Engineer: How does a small helical binder grip a surface where greasy side chains lie among acids and bases? It has to cover the hydrocarbon without stranding a charge. The target is a DUF6471 domain-containing protein from Betaproteobacteria.

Target sequence: MSKRGRPIADAGAQQARPTEAQAKLDFEVEADLMLKRHMIRLDWGYQDLAEALKPLGITRTATAINRRINRGNFSAGFLLACLAAMRVEVTLRPEEGQADQAI

Starting minibinder: SRRTERIIVDMFRKMLLLLRRGTKSLREAAYDLLFFYEYFPDLFEDFARELVEELSPEEQERMIRLMEEQGDEEAKRIFERAVREYRRRQ

The predicted pose of the binder on its target:
Amino acid sequence: MSKRGRPIADAGAQQARPTEAQAKLDFEVEADLMLKRHMIRLDWGYQDLAEALKPLGITRTATAINRRINRGNFSAGFLLACLAAMRVEVTLRPEEGQADQAI
Amino acid sequence: SRRTERIIVDMFRKMLLLLRRGTKSLREAAYDLLFFYEYFPDLFEDFARELVEELSPEEQERMIRLMEEQGDEEAKRIFERAVREYRRRQ
Repeated sequence: MSKRGRPIADAGAQQARPTEAQAKLDFEVEADLMLKRHMIRLDWGYQDLAEALKPLGITRTATAINRRINRGNFSAGFLLACLAAMRVEVTLRPEEGQADQAI
Repeated sequence: SRRTERIIVDMFRKMLLLLRRGTKSLREAAYDLLFFYEYFPDLFEDFARELVEELSPEEQERMIRLMEEQGDEEAKRIFERAVREYRRRQ
């Protein structure tokens, strides 16, 4: 992490360790981006996602799903269900250094 | 639509937040930026201009190389233009 710092204007500042609360929020933001990327890829609204979740056993309205996603603290299980509904294969590999991380 | 545009702008703001906090690498940001170019080219140059302000000169050069490795030559040229414009103002 030390080599991926802030812009030159902040070169004298060292990267501070995030608080636990900040770290949790950051990963929740990343999960939100992951869901939104795939919804955009498919040109889906929340109605489409709600319909696609039904065969997986999730029968919530588009409005409820919209609220849950945009609140930002949804469970890992819900994330995986949404990705499955969008037919995103989740593959986990141990990091070998600077390998790409795209889901 | 206007709703989709608001979502995309929000996604870009979140990418910047993660980059500022060091949670997102430049390689990951390049991937996100090329996604924005592919799906929302009309917003891309504005996003590039804003991102350039967050990057050191070394990071700007790294981003250019990453975009060349991963993406469209045109997206790279637009980002390079944003870099040149930023540097003139400094």

Analyst: Every structure and binding outcome here is a computational estimate, and none has been measured. The binder's first two helices face a target helix, where Val29, Leu33 and Ile40 offer nonpolar surface, Asp26, Glu30 and Asp32 negative charge, and Lys36, Arg37 and Arg41 positive charge.

Engineer: Each candidate makes swaps in the template, the best binder so far. What happens with leucine 18 to tyrosine plus glutamate 58 to lysine?

Analyst: Computed binding drops sharply. In the template's first helix, Leu18 rests against the target's Asp26, Val29 and Glu30, while Glu58 in the fourth has no lasting contact. The candidate cannot be placed reliably. Tyrosine may be too bulky here, though the charge reversal could also contribute.

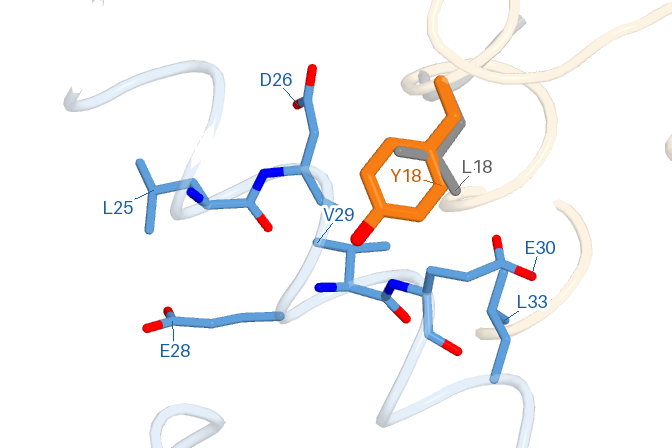
Leucine 18 to tyrosine, overlaid on the earlier pose near the target's Asp26, Val29 and Glu30, with the old side chain gray, the new orange and target residues blue. These views use one predicted model apiece and draw its polar contacts as dashes; the text goes by what most predictions agree on, which may be fewer bonds.

Engineer: What about isoleucine 8 to tyrosine with leucine 18 to alanine?

Analyst: That comes out behind in the prediction. Tyr8, in the first helix, keeps isoleucine's contact with the target's Ile40, but Ala18 only grazes Asp26, giving up Val29 and Glu30, and the binder shifts. Lost nonpolar coverage is a plausible cause, although neither swap is isolated.

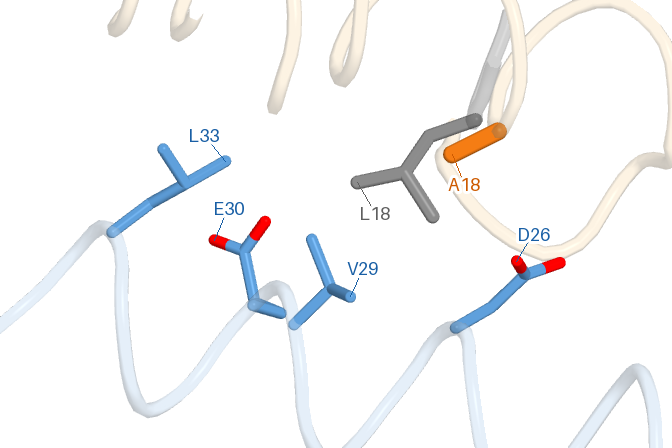
Leucine 18 to alanine beside the target's Asp26, Val29, Glu30 and Leu33.

Engineer: And threonine 23 to histidine with leucine 26 to tryptophan?

Analyst: Predicted binding falls a long way. Thr23, in the loop after the first helix, hydrogen-bonds to the target's Asp26; the binder's Leu26, in the second helix, has no steady partner. Either new ring might disturb this turn, but the candidate has no dependable placement to show it.

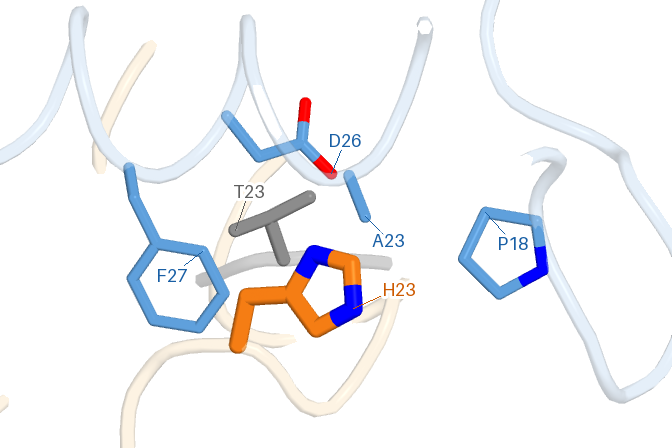
Threonine 23 to histidine near the target's Ala23, Asp26 and Phe27.

Engineer: How does methionine 11 to alanine with phenylalanine 35 to leucine fare?

Analyst: Computed binding goes down. Met11 in the first helix spans the target's Leu33, Lys36, Arg37 and Ile40, and Phe35 in the second also covers Arg37 and Ile40. Both swaps trim material from one patch. The resulting arrangement is uncertain, and this pair cannot tell us which loss matters.

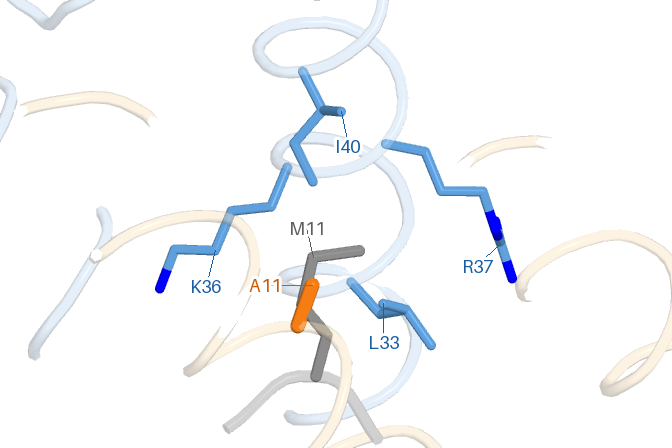
Methionine 11 to alanine facing the target's Leu33, Lys36, Arg37 and Ile40.

Engineer: Suppose we take isoleucine 8 to alanine and glutamate 59 to alanine.

Analyst: The candidate comes out ahead in the prediction and becomes the template. Ala8 lets go of the target's Ile40. Position 59, in the fourth helix, goes from brushing the target's Arg6 and Pro7 to brushing its Ile8, Ala9 and Asp10. In the shifted pose, the binder's Glu54 and Ser56 form backbone hydrogen bonds with the target's Ile8, and Leu55 lies against it. Removing an acid may let this loop settle, but the swaps share the credit.

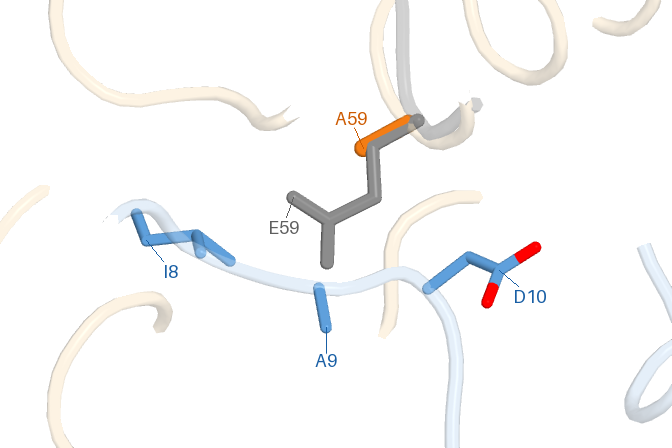
Glutamate 59 to alanine, with the old binder overlaid on the new pose, beside the target's Ile8, Ala9 and Asp10.

Engineer: What do aspartate 32 to lysine and tyrosine 39 to tryptophan do?

Analyst: They lower computed binding steeply. In the template's second helix, Asp32 forms a salt bridge with the target's Arg37, and Tyr39 leans on Ile40 and Arg41. Lysine would face a like charge and tryptophan needs more room. Either could hurt, and no trustworthy arrangement emerges.

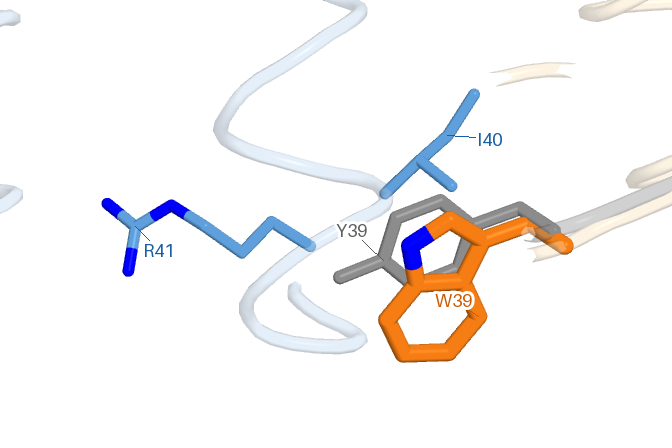
Tyrosine 39 to tryptophan, overlaid on the earlier pose, by the target's Ile40 and Arg41.

Engineer: And alanine 59 to valine alone?

Analyst: Predicted binding holds level, so alanine stays. Valine makes firmer contact with the target's Ala9, but the pose moves and the binder's Arg21 no longer nestles against Asp26. The gain and loss may cancel.

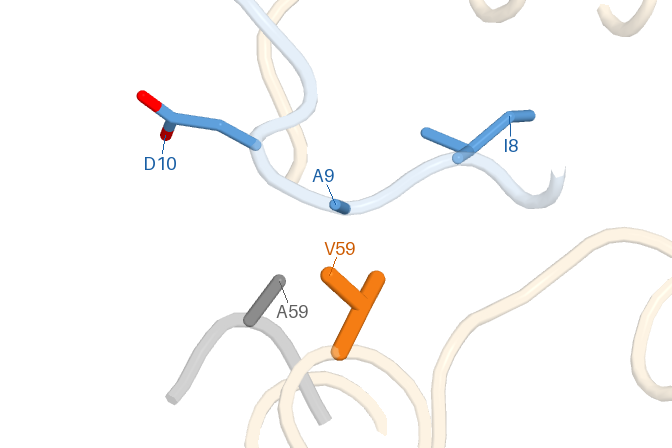
Alanine 59 to valine next to the target's Ile8, Ala9 and Asp10.

Engineer: What about methionine 11 to leucine with methionine 15 to aspartate?

Analyst: The prediction is essentially unchanged. Leu11 retains the target's Leu33, Lys36 and Arg37 but misses Ile40. One helical turn along, Asp15 skims Leu33 as methionine does. As the binder shifts, its Arg3 gains salt bridges to Asp43 and Asp48, while its Lys24 loses one to Glu30, perhaps an even trade.

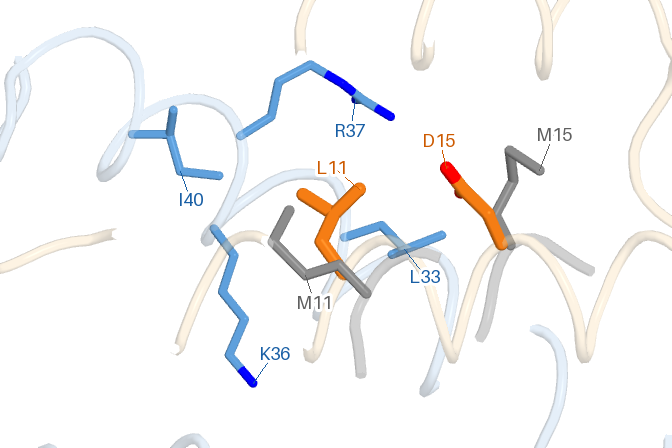
Methionine 11 to leucine and methionine 15 to aspartate near the target's Leu33, Lys36, Arg37 and Ile40.

Engineer: How about tyrosine 39 to methionine with glutamate 54 to proline?

Analyst: Computed binding stays about where it is. Met39 still covers the target's Ile40 and Arg41, so an aromatic ring seems optional. Pro54, ending the third helix, keeps the backbone bond to the target's Ile8 and adds nonpolar contact with it. Proline cannot donate a hydrogen bond, which implies its carbonyl is the partner.

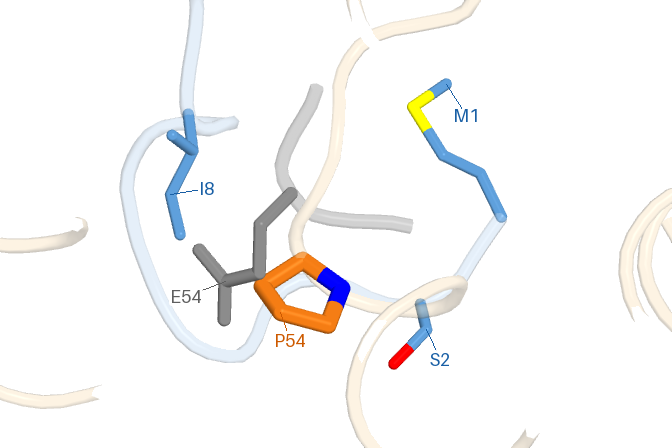
Glutamate 54 to proline near the target's Met1, Ser2 and Ile8.

Engineer: And lysine 14 to arginine with threonine 23 to alanine?

Analyst: It ties with the template in the prediction. Arg14, in the first helix, does what lysine does: it lies across the target's Val29 and Leu33 and pairs with Asp32, close to the positive Lys36. Ala23 keeps Asp26 but loses Phe27. Threonine's hydroxyl appears dispensable in this pose.

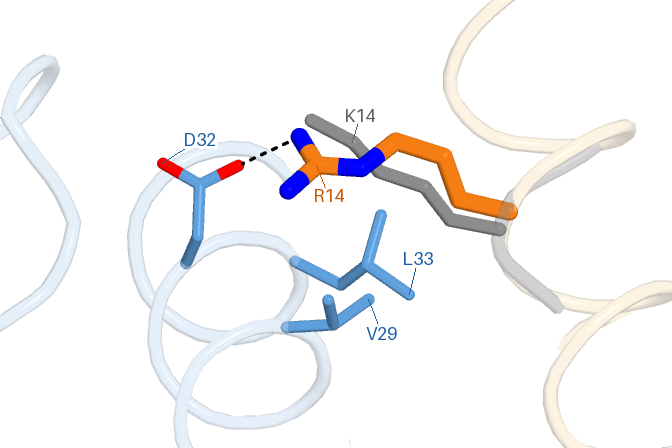
Lysine 14 to arginine by the target's Val29, Asp32 and Leu33.

Engineer: What if lysine 14 to arginine comes with leucine 26 to lysine?

Analyst: Then computed binding declines. Arg14 again preserves its contacts. Position 26, which in this template touches the target's Asp10, meets Ile103 instead, and the shifted binder loses Ser56's hydrogen bonds to the target's Ile8. Since arginine is tolerated in the previous pair, Lys26 is the likelier cause, perhaps by unsettling the target's loop.

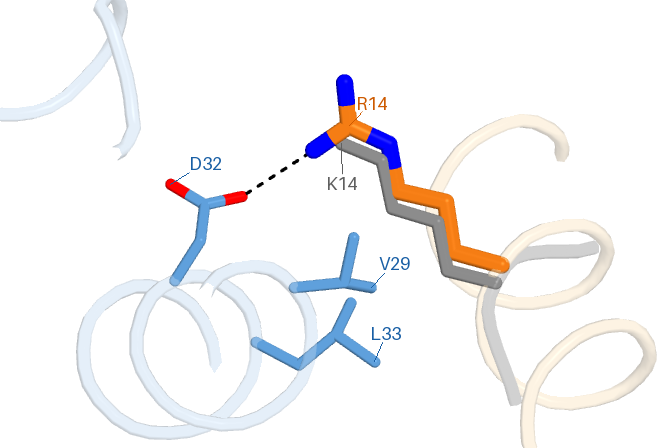
Lysine 14 to arginine with the target's Val29, Asp32 and Leu33.

Engineer: What does methionine 11 to alanine do by itself?

Analyst: Computed binding goes up, making this the template. Ala11 only skims the target's Leu33 and Lys36, but the binder's Thr4 now meets Ile40 and Asp43, and Arg3 pairs with Asp48, although Lys24 loses Glu30. A smaller side chain may let the start of the binder seat better. This casts suspicion on phenylalanine 35 to leucine in the earlier pair, though that template was different.

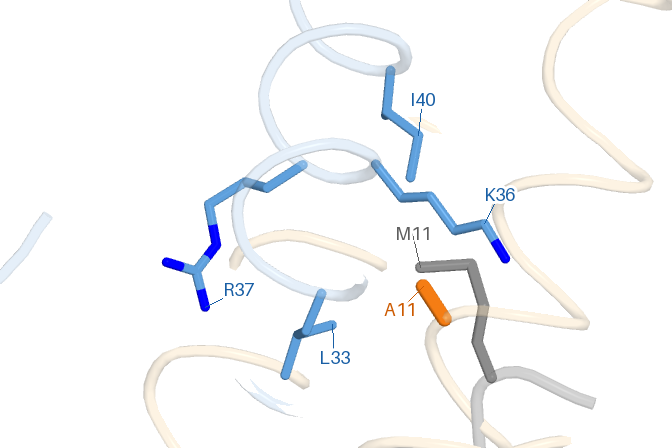
Methionine 11 to alanine opposite the target's Leu33, Lys36, Arg37 and Ile40.

Engineer: How do leucine 17 to phenylalanine and serine 56 to threonine fare?

Analyst: They come out ahead in the prediction, and both carry forward. In the first helix, Leu17 hardly reaches the target's Val29, whereas Phe17 covers it and Leu25. Thr56, in the loop before the fourth helix, keeps the backbone pairing with the target's Ile8 and trades serine's other hydrogen bond for contact with Pro7 and Ala9. Both add nonpolar coverage, so either could explain the gain.

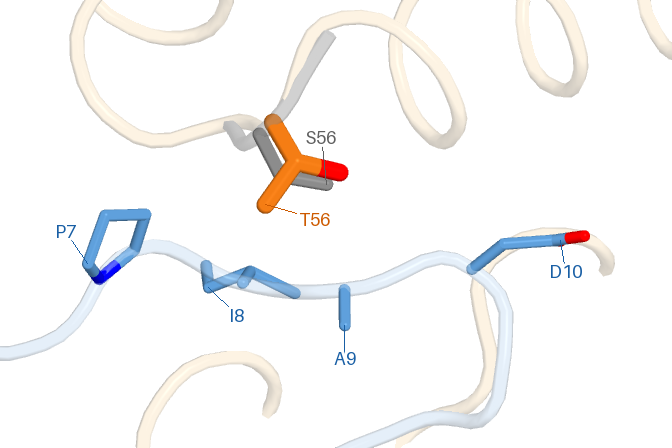
Serine 56 to threonine along the target's Pro7, Ile8, Ala9 and Asp10.

Engineer: And leucine 26 to phenylalanine with tyrosine 39 to asparagine?

Analyst: There is no real change in predicted binding. Phe26 extends leucine's contact with the target's Asp10 to Ile8 and Ala9, while the shorter Asn39 keeps Ile40 but loses Arg41. The binder's Arg2 also pairs with Asp43. The added contacts bring no net benefit.

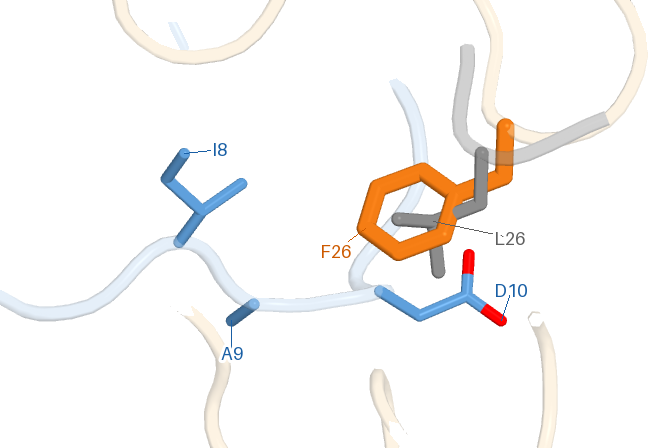
Leucine 26 to phenylalanine beside the target's Ile8, Ala9 and Asp10.

Engineer: What about arginine 21 to leucine?

Analyst: It falls behind in the prediction. At the end of the first helix, Arg21 lies against the target's Gln22 and forms a salt bridge with Asp26; leucine keeps only Gln22. The binder's Lys24 regains Glu30, but Arg3 loses its bridge to Asp43. Leaving Asp26 without its positive partner probably accounts for the drop.

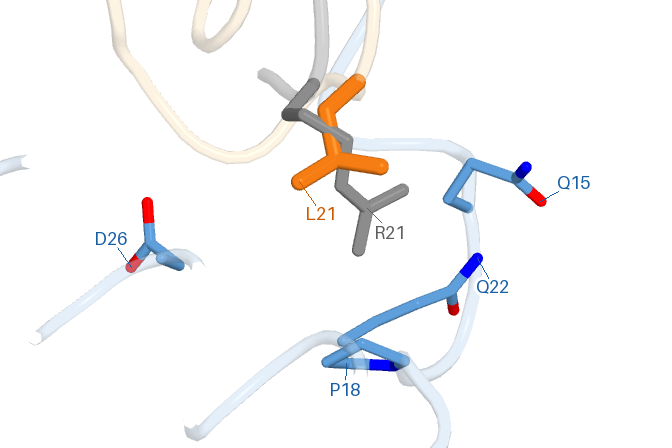
Arginine 21 to leucine near the target's Gln22 and Asp26.

Engineer: And its neighbor, arginine 20 to isoleucine?

Analyst: Computed binding is much the same. Both side chains rest on the target's Ile8, suggesting that arginine's hydrocarbon stem serves here more than its charge. The binder's Thr56 gains a hydrogen bond to that residue's backbone, while Arg62 loses close contact with the target's Asp10.

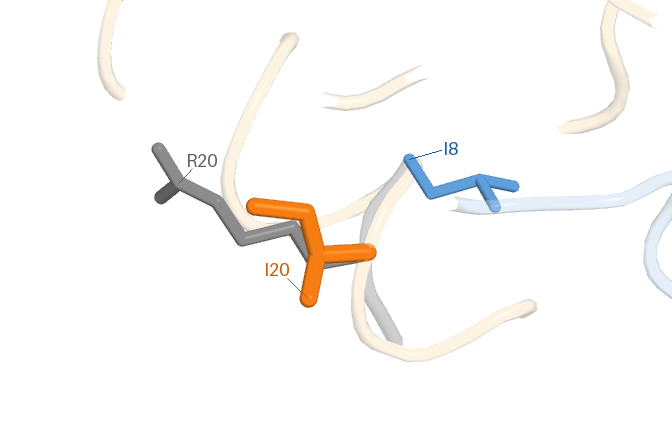
Arginine 20 to isoleucine against the target's Ile8.

Engineer: What does tyrosine 39 to asparagine do alone?

Analyst: The prediction stays flat. Asn39 again touches the target's Ile40 without reaching Arg41, and the binder's Phe17 and Ala59 pick up the target's Asp26 and Asp10, respectively. Covering Arg41 appears to be worth little.

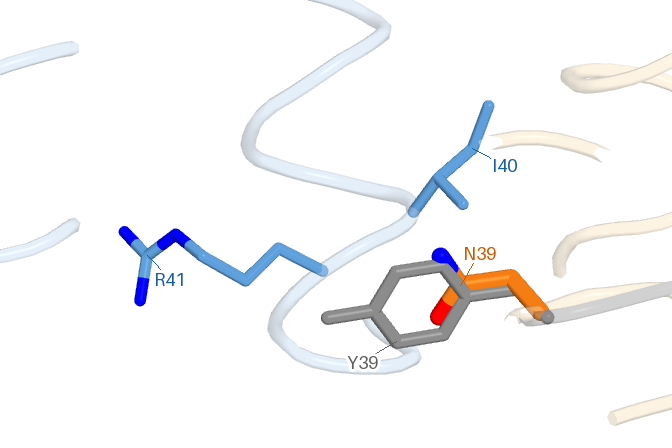
Tyrosine 39 to asparagine by the target's Ile40 and Arg41.

Engineer: How about tyrosine 31 to arginine with aspartate 32 to glutamate?

Analyst: Predicted binding neither rises nor falls appreciably. Tyr31, in the second helix, hydrogen-bonds to the target's Arg37 and lies against it; Arg31 finds no steady partner. The binder's Asp32 only grazes Arg37 in this template, as does glutamate. Lys14 gains contact with the target's Asp32 and Leu33, but the contacts do not clearly explain why losing tyrosine costs so little.

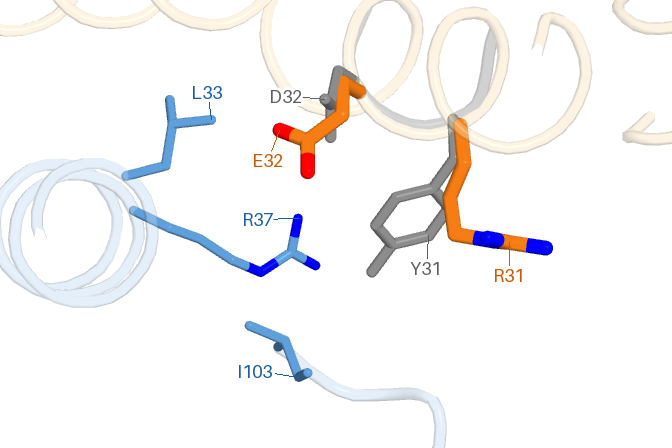
Tyrosine 31 to arginine and aspartate 32 to glutamate near the target's Leu33, Arg37 and Ile103.

Engineer: Which design is best overall?

Analyst: The template carrying isoleucine 8, methionine 11 and glutamate 59 to alanine, leucine 17 to phenylalanine, and serine 56 to threonine. It comes out far ahead of the start in the prediction, with a confidently modelled interface.

Final sequence: SRRTERIAVDAFRKMLFLLRRGTKSLREAAYDLLFFYEYFPDLFEDFARELVEELTPEAQERMIRLMEEQGDEEAKRIFERAVREYRRRQ

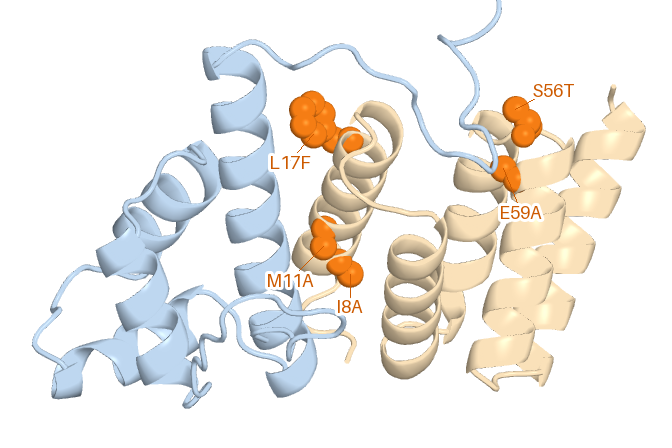
The whole final complex, with the target pale blue, the binder pale orange and side chains that differ from the start as orange spheres.

Engineer: So what does this target want from a binder?

Analyst: The predictions favor nonpolar coverage with well-placed charges. The binder's Phe17 and Leu18 cover the target's Val29, with Ile7, Phe35 and Phe40 around its Ile40. Positive side chains meet the target's acids: Arg21 at Asp26, lysine or arginine 14 at Asp32, and Arg3 at Asp43 and Asp48. Binder residues 54 to 56 hold the target's loop at Ile8, largely through backbone bonds, with a small neutral residue at 59. Alanine is favored at 11 and suits 8, while 20, 31 and 39 allow some variety.

The predictions argue against removing the charge at 21. Less certainly, since these come in pairs, they disfavor tyrosine or alanine at 18, lysine at 26 or 32, leucine at 35, histidine at 23, and tryptophan at 26 or 39.